# Designing a minibinder for a GDSL-like protein from Leptospira

The target is a GDSL-like protein from Leptospira, possibly a single domain of it: MVQEFPGAVNRGIGGDLTETLLERIEEDVLSLNPKVIVLEIGGNDLIQGKCLHITETNLNRILEKIPKFNPNIKIVILGIPPVRNQTVNRVSPVLNLTWISIIRPYKNVEFLDGWQFLREKDRPVLDSEFWPGQDKIHVNEKAYRAWIHKLKPILLPYL

The starting binder has 87 residues: QLKYDEEFIAKFARLFSSKNAENVEIFFQNLIEELKEKGEKASKSDLKSAEKMIELAKEGKLDEIRKIFLENPDLRELVINYGRKLL

Predicted complex (target, then binder):
């Protein structure tokens, strides 16, 4: 899911893969000439068992296209958070580290790590206060409020 | 083993050089959980090495983690065997 900011325009597609976002990002996102892109992608690649090397290639291509269109666009990447599904939780730290490595040469990119504030202390699992109860791949409303709280200082200069 | 993919070693060394110690800590916590799931046969040396990496990650000492990973063939084998399952 890709999240845009200006004017809180949501161009995210549920279930979107890095491959499909790459195909549509110019027409669906960049055409709006945004000041800030909040980017949440790659989780569905993990759920579908896509090869991480291919996912990494697609992430690089997405990140390359945005500054080519406009080098002043701020990019905020939302890391894949802890969940209750063990398979996802074992892979997501590697994808998050891949994102962090990829963005290193870019000046206008920030990575927001949900593992730092949503996980159970000293355990590689979503804290129970953020779990919706039965869904092992999503988080509850309290978690979304925590994400928003972390996002506000990053987005404030672009309001 | 010289048959270990140099690309895997380089990939994980690069990942451990990231500026995010939290996800490195999580990686090793998950590795420990998998070792314990394989039962009592998990090497005590492997467990101690992974616990050391967690301690270093909590201290933000990622350069030291990378150095130990590159210099310790047993830790390299452990990480690569686990990481291959994820890739």

The site centers on a helical stretch of the target that presents Pro93, Val94, Leu97 and Ile100. Around it lie Trp115, Pro124 and charged residues such as Glu56, Arg90, Asp113 and Arg119. The binder meets this surface mainly with helices 1 and 2 and the loop between them.

All structures and binding effects here are predicted by computation, and none has been measured. Each variant is made from the working design, the best so far, and compared with it.

## Helix 1 and the start of helix 2

What happens with Q1H at the binder's N-terminus and F12Y in helix 1, where neither old residue holds a steady target contact? Predicted affinity increases, and this variant becomes the working design. His1 still has no lasting partner, Tyr12 only grazes the target's Val94, and the binder's Arg14 loses a hydrogen bond to the target's Ser101. These contacts do not explain the gain.

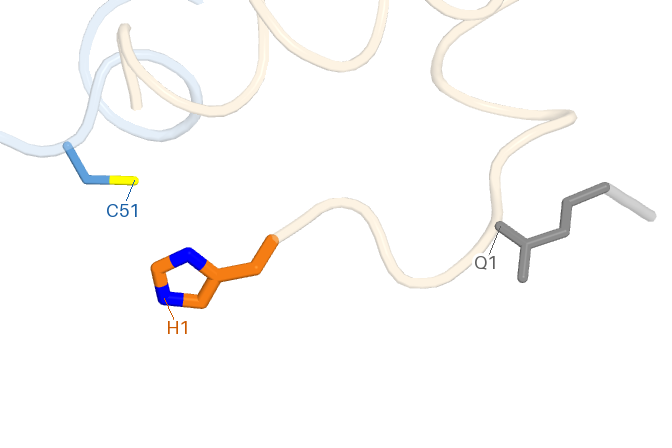
Q1H near the target's Cys51, with the old binder laid onto the new pose; the old side chain is gray, the new one orange and target residues blue. Dashes in these pictures mark polar contacts in a single prediction; only those that persist from model to model count as bonds in the text.

In helix 2, the binder's Glu22 rests on the target's Trp115 and Gln116 and forms a salt bridge with Arg119. What does E22T do? It increases predicted affinity and is carried forward. Thr22 keeps the packing without the salt bridge. A compact, neutral side chain may fit here at less cost than a flexible, charged one.

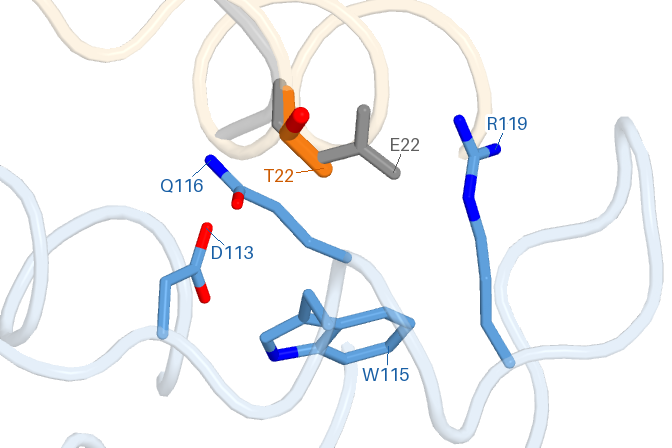
E22T with the target's Asp113, Trp115, Gln116 and Arg119.

How does T22H, at that same spot, fare alongside Q29D? The binder's Gln29 lies on the target's Pro124 and hydrogen-bonds to Arg119 and the backbone of Asp122. Predicted affinity decreases sharply. His22 adds a hydrogen bond to the target's Trp115 backbone, but Asp29 keeps only the Pro124 contact, and the binder's Ile26 slips off Arg119 and Pro124. Aspartate may be too short for glutamine's bonds, or histidine's bulk may shift the helix.

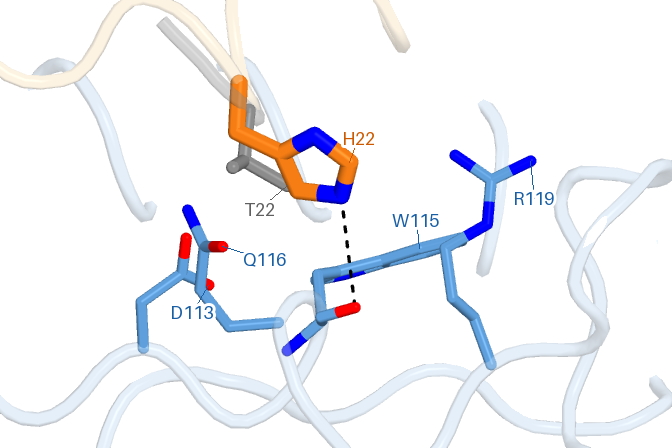
T22H with the target's Asp113, Trp115, Gln116 and Arg119.

In helix 1, Leu15 sits against the target's Leu97 and Thr98, while the backbone of the binder's Ser17 bonds to the target's Arg104. What follows from L15K with S17A? Predicted affinity decreases. Lys15 forms a salt bridge with the target's Glu56, bonds to Thr98 and touches Val94 and Leu97, while Ala17 and the binder's Gln29 lose their hydrogen bonds. Placing a charge on a nonpolar patch may cost more than the new bonds return.

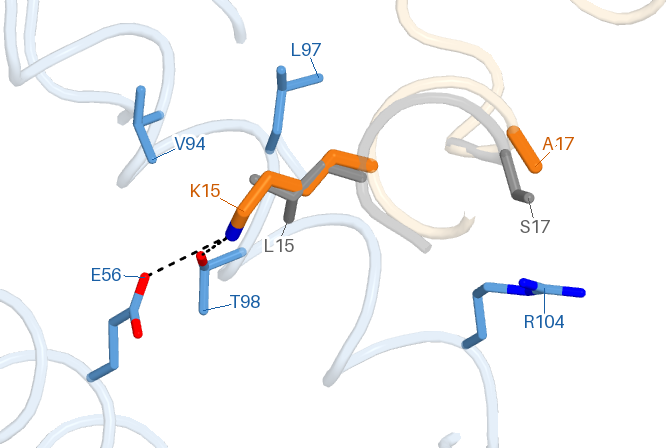
L15K and S17A with the target's Glu56, Val94, Leu97, Thr98 and Arg104.

## The far end of helix 2

The binder's Glu33 touches the target's Pro124, and its Glu37 bonds to the target's Gln86 and pairs with Arg90. What do E33T and E37A do together? Predicted affinity barely moves, so the working design stays. Both new residues lose steady contact, and the binder's Glu34 also lets go of Arg90. These peripheral interactions probably add little, as is common for salt bridges exposed to water.

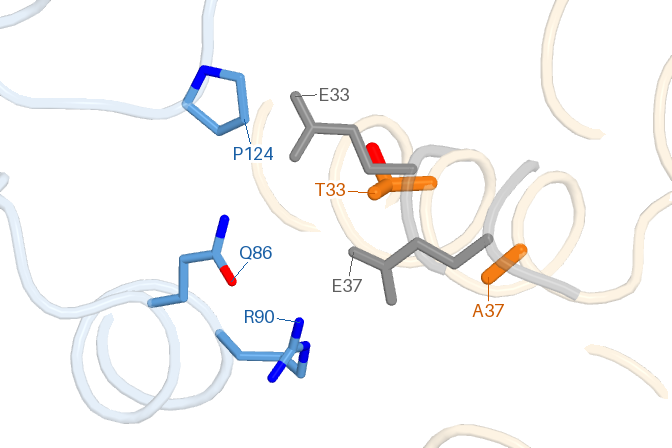
E33T and E37A with the target's Gln86, Arg90 and Pro124.

What about E25P with E34D? The binder's Glu25 pairs with the target's Arg119, close to the like charge of Asp122, and Glu34 pairs with the target's Arg90. The result is a large decrease in predicted affinity. Asp34 keeps its salt bridge, but Pro25 has no steady contact, and the binder's Ser17, Gln29 and Lys58 lose polar links to the target. Proline is the likelier cause, since it lacks the backbone NH that a helix uses for hydrogen bonding.

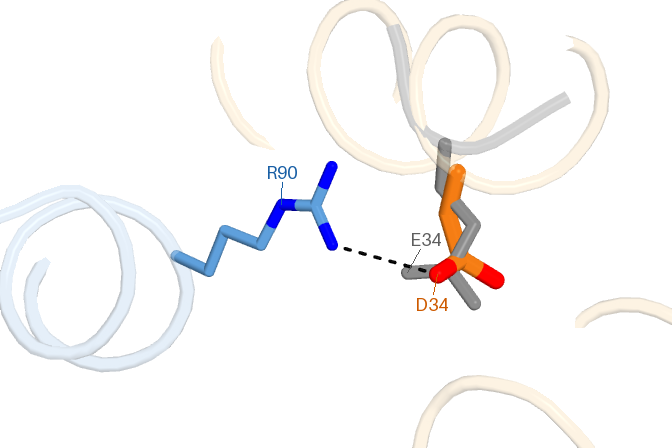
E34D with the target's Arg90.

## Around the loop between helices 1 and 2

Asn20, in the binder's loop, leans on the target's Ile100 and hydrogen-bonds to Asp113. How does N20H compare? Predicted affinity decreases. His20 still touches Ile100 but misses Asp113, and the binder's Leu15, Ser17 and Glu37 each give up a contact. Asparagine's small amide seems to suit both the space and the nearby carboxylate.

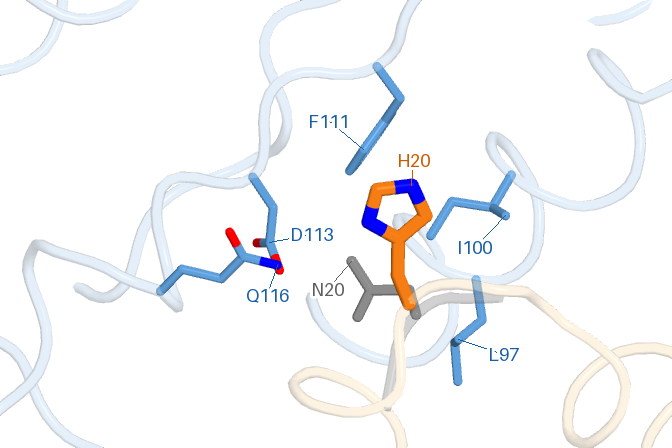
N20H with the target's Leu97, Ile100, Phe111, Asp113 and Gln116.

The binder's Asn23 nestles against the target's Pro93, Asn96 and Leu97, bonding to Asn96 and Asp113. What if N23K is combined with Q29F, which replaces the glutamine that reaches the target's Arg119, Asp122 and Pro124? Predicted affinity decreases steeply, and the binder can no longer be placed reliably on the target. There are no trustworthy contacts to read, though a long lysine or a bulky ring could crowd this closely fitted face.

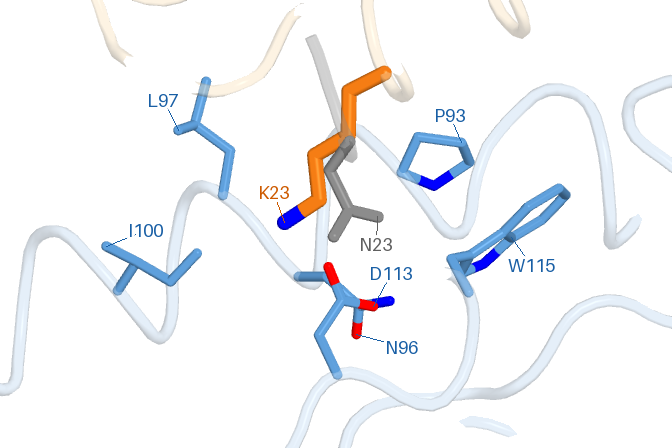
N23K with the target's Pro93, Asn96, Leu97, Ile100, Asp113 and Trp115.

What does S17A do alone, at the binder residue whose backbone bonds to the target's Arg104? Predicted affinity is essentially unchanged, and the swap is not kept. Ala17 makes the same bond, which needs no serine hydroxyl. This points to L15K as the main source of the earlier paired loss.

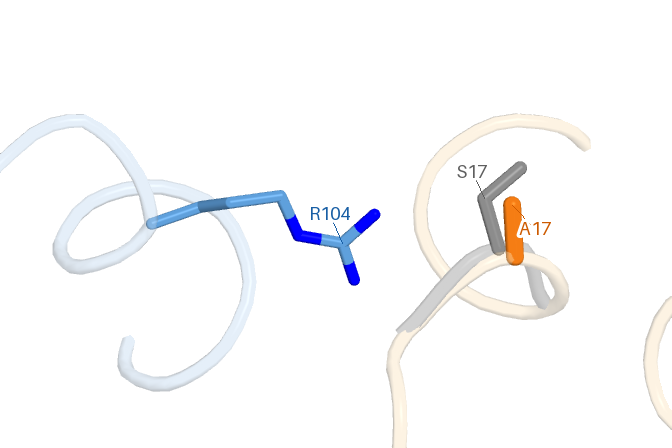
S17A with the target's Arg104.

The binder's Ile26 fits among the target's Pro93, Trp115, Arg119 and Pro124. How does I26W fare with Q29L, which removes the amide bonded to the target's Arg119 and Asp122? Predicted affinity decreases. Trp26 keeps Pro93 and Trp115 and reaches the target's Pro81, Pro82, Asn89 and Ser92, while Leu29 packs against Trp115 and Pro124 without hydrogen bonds. The binder's Thr22 gains a bond to the target's Asp113 as Asn20 loses its own. The added bulk may reseat the helix less favorably.

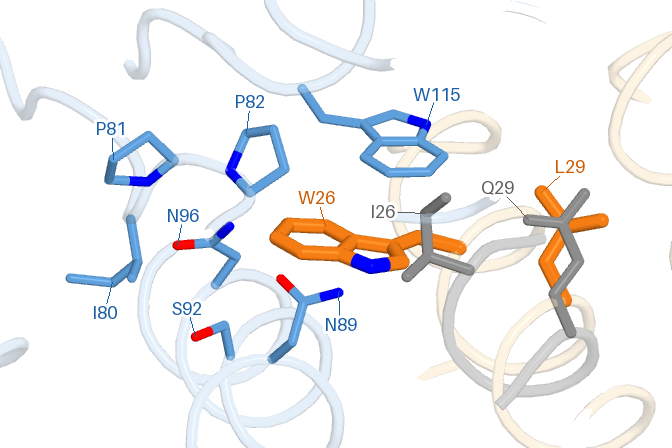
I26W and Q29L with the target's Pro81, Pro82, Asn89, Ser92 and Trp115.

What comes of N20I with L86M? The binder's Asn20 contacts the target's Ile100 and Asp113, and Leu86, in helix 5, lies on the target's Arg90 and Val91. Predicted affinity decreases greatly. Ile20 spreads onto the target's Asn96, Leu97 and Phe111, and Met86 adds Val94, but the Asp113 bond disappears, as do hydrogen bonds from the binder's Ser17 and Gln29. Together with N20H, this suggests that the asparagine matters, although L86M may share in the loss.

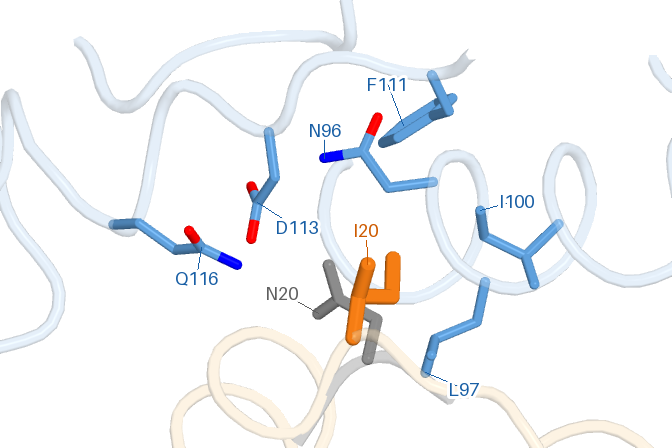
N20I with the target's Asn96, Leu97, Ile100, Phe111, Asp113 and Gln116.

## The binding face of helix 2

The binder's Tyr4 has no steady target contact, while its Glu34 forms a salt bridge with the target's Arg90. Where do Y4N and E34W lead? Predicted affinity increases, and the pair enters the working design. Asn4 remains out of contact, Trp34 merely brushes Arg90, and the binder's Tyr12 now settles onto the target's Val94. That packing may help, but the contacts give no clear explanation, and neither swap can take the credit alone.

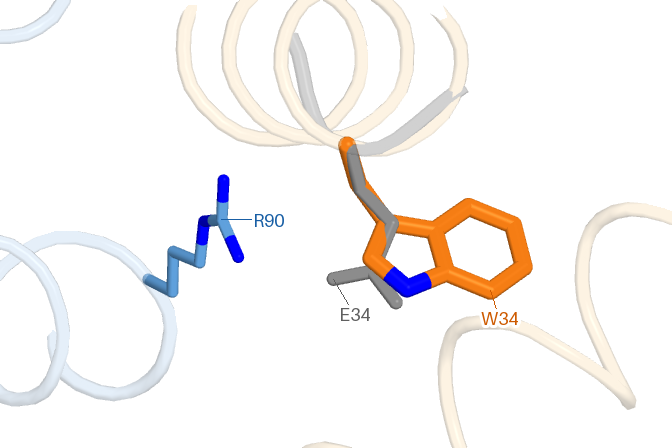
E34W with the target's Arg90.

What is the effect of R14Y with I26K? The binder's Arg14 pairs with the target's Glu56 and again bonds to Ser101, and Ile26 occupies its niche by Pro93 and Trp115. A large decrease in predicted affinity follows, with no dependable model of the complex. Tyrosine cannot make the salt bridge, and lysine would bring positive charge into a largely nonpolar spot beside the target's Arg119. Either could be responsible.

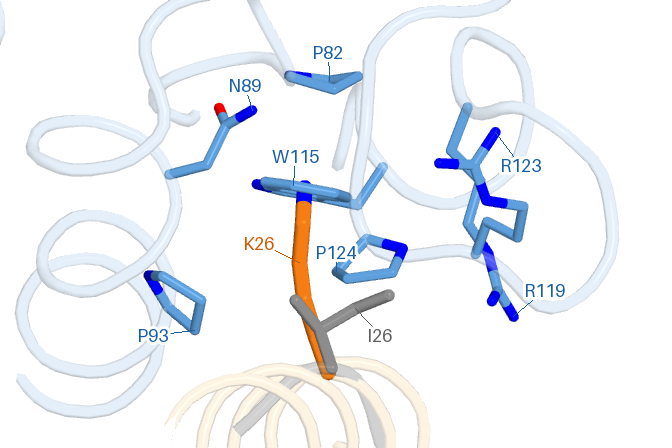
I26K with the target's Pro93, Trp115, Arg119 and Pro124, the variant laid onto the earlier design's pose.

How about N23L with I26V? Both old residues pack against the target's Pro93, with Asn23 also bonding to Asn96 and Asp113, and Ile26 reaching Trp115, Arg119 and Pro124. Predicted affinity holds about level, and neither swap is adopted. Leu23 trades its hydrogen bonds for packing on Asp113 and Trp115, Val26 keeps isoleucine's partners, and the binder's Tyr12 leaves Val94. Leucine is close to asparagine in shape, so its packing may offset the lost bonds.

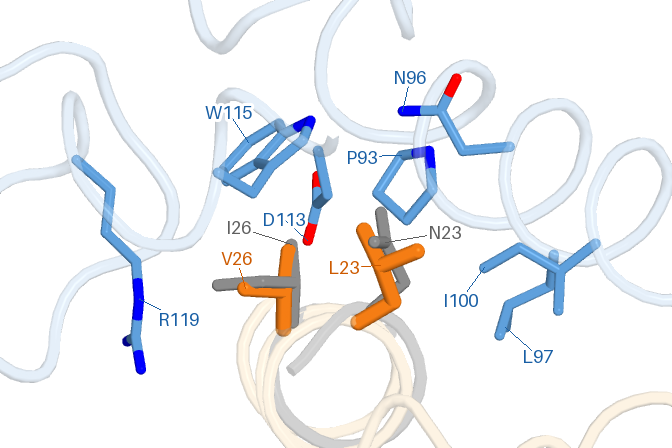
N23L and I26V with the target's Pro93, Asn96, Leu97, Asp113, Trp115 and Arg119.

What if I26V, in that same niche, comes with Q29E, replacing the binder's amide that bonds to the target's Arg119 and Asp122? There is no real change in predicted affinity, and the working design stands. Val26 keeps its contacts. Glu29 stays on Pro124 and forms a salt bridge with Arg119, but sits near the negative Asp122, so attraction and repulsion may cancel.

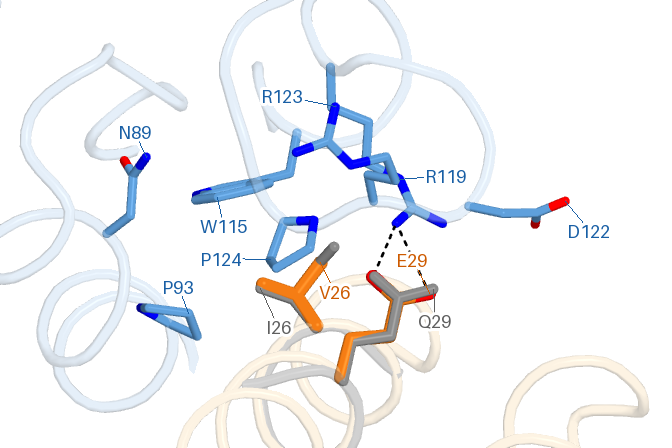
I26V and Q29E with the target's Pro93, Trp115, Arg119, Asp122 and Pro124.

The binder's Asn30 bonds to the backbone of the target's Asn89 and touches Arg90 and Pro124. What does N30F do alongside N23L, which replaces the amide bonded to the target's Asn96 and Asp113? Predicted affinity decreases. Leu23 packs as before. Phe30 extends to the target's Gln86 but loses the backbone bond, and the binder's Tyr12, Glu33 and Glu37 shed contacts. Since N23L was tolerated with I26V, the ring at position 30 is the likelier cause.

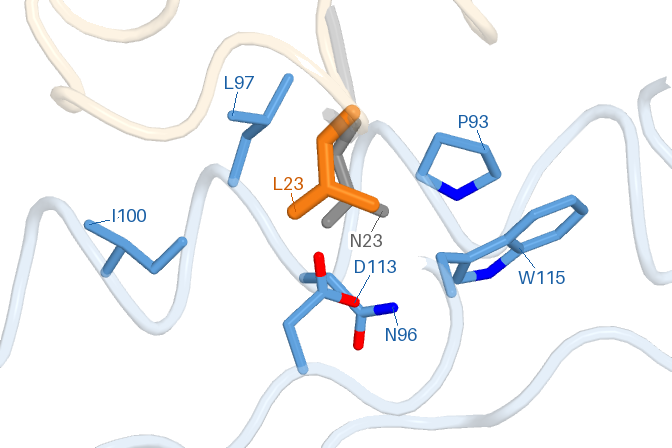
N23L with the target's Pro93, Asn96, Leu97, Ile100, Asp113 and Trp115.

What does I26V do by itself, where isoleucine meets the target's Pro93, Trp115, Arg119 and Pro124? Predicted affinity stays about the same, so Ile26 remains. Valine reaches the same partners, suggesting that isoleucine's extra carbon adds little.

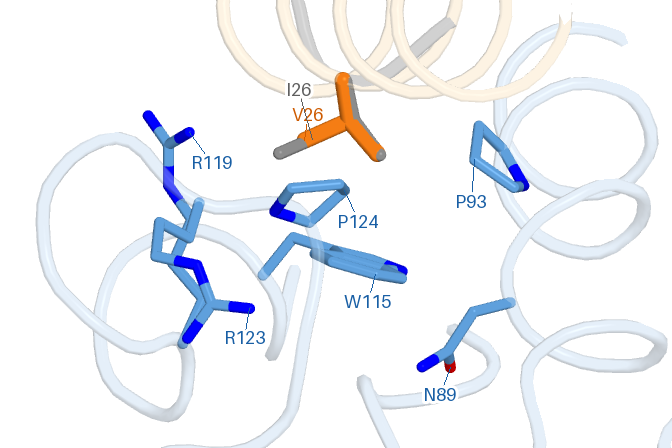
I26V with the target's Asn89, Pro93, Trp115, Arg119, Arg123 and Pro124.

The binder's Lys3 has no steady contact, whereas Asn23 bonds to the target's Asn96 and Asp113. How do K3M and N23L fare together? Predicted affinity shows little change, and the working design is retained. Met3 only skims the target's His53, Leu23 again packs without hydrogen bonds, and the binder's Thr22 loses touch with Trp115. The exchange at position 23 again looks roughly even.

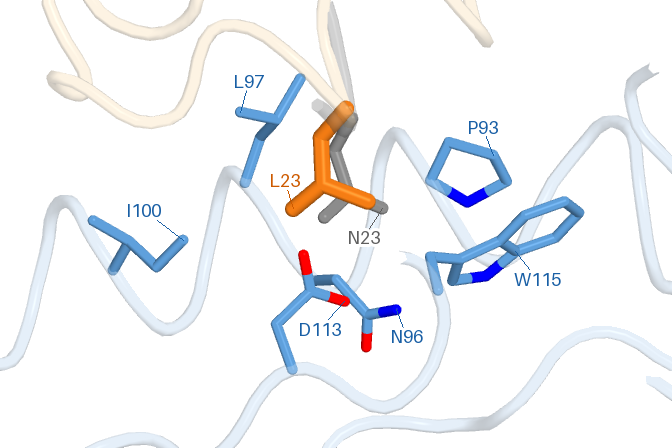
N23L beside the target's Pro93, Asn96, Leu97, Asp113 and Trp115.

## The interface as a whole

The best design carries Q1H, Y4N, F12Y, E22T and E34W: HLKNDEEFIAKYARLFSSKNATNVEIFFQNLIEWLKEKGEKASKSDLKSAEKMIELAKEGKLDEIRKIFLENPDLRELVINYGRKLL

Its predicted affinity is far higher than that of the start, and its interface is modelled with confidence. In this model, His1 rests against the target's Cys51.

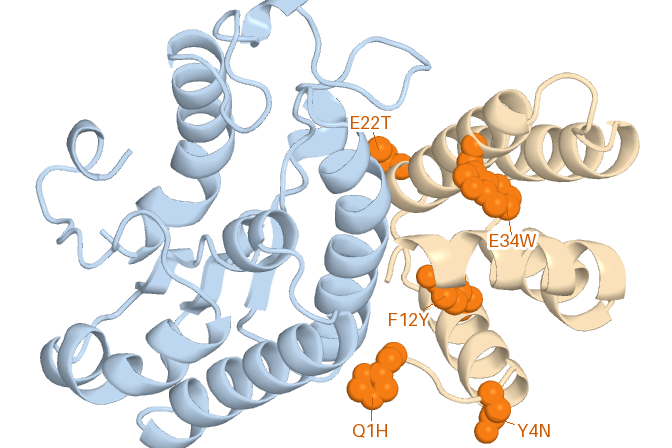
The final complex, with the target pale blue, the binder pale orange and the side chains that differ from the start as orange spheres.

The predictions favor modest nonpolar side chains at the center: leucine at binder position 15 against the target's Leu97, and isoleucine or valine at 26 against Pro93 and Trp115. The binder's Val24 and Phe27, never varied, also cover the target's Leu97 and Val94. Position 23 appears to accept asparagine or leucine.

Around that core, they favor well-placed polar groups on the binder: Asn20 for the target's Asp113, compact Thr22 beside Trp115, glutamine or glutamate at 29 for Arg119, and Asn30 for the Asn89 backbone. The binder's Arg14 is worth keeping opposite the target's Glu56, though its role was never isolated. Salt bridges from binder positions 22, 34 and 37 appear dispensable.

The predictions argue against proline within helix 2, lysine at binder positions 15, 23 or 26, and large rings at 26, 29 or 30, although all these warnings rest on paired swaps. On this target, extra contacts often fail to raise predicted affinity when they displace existing ones.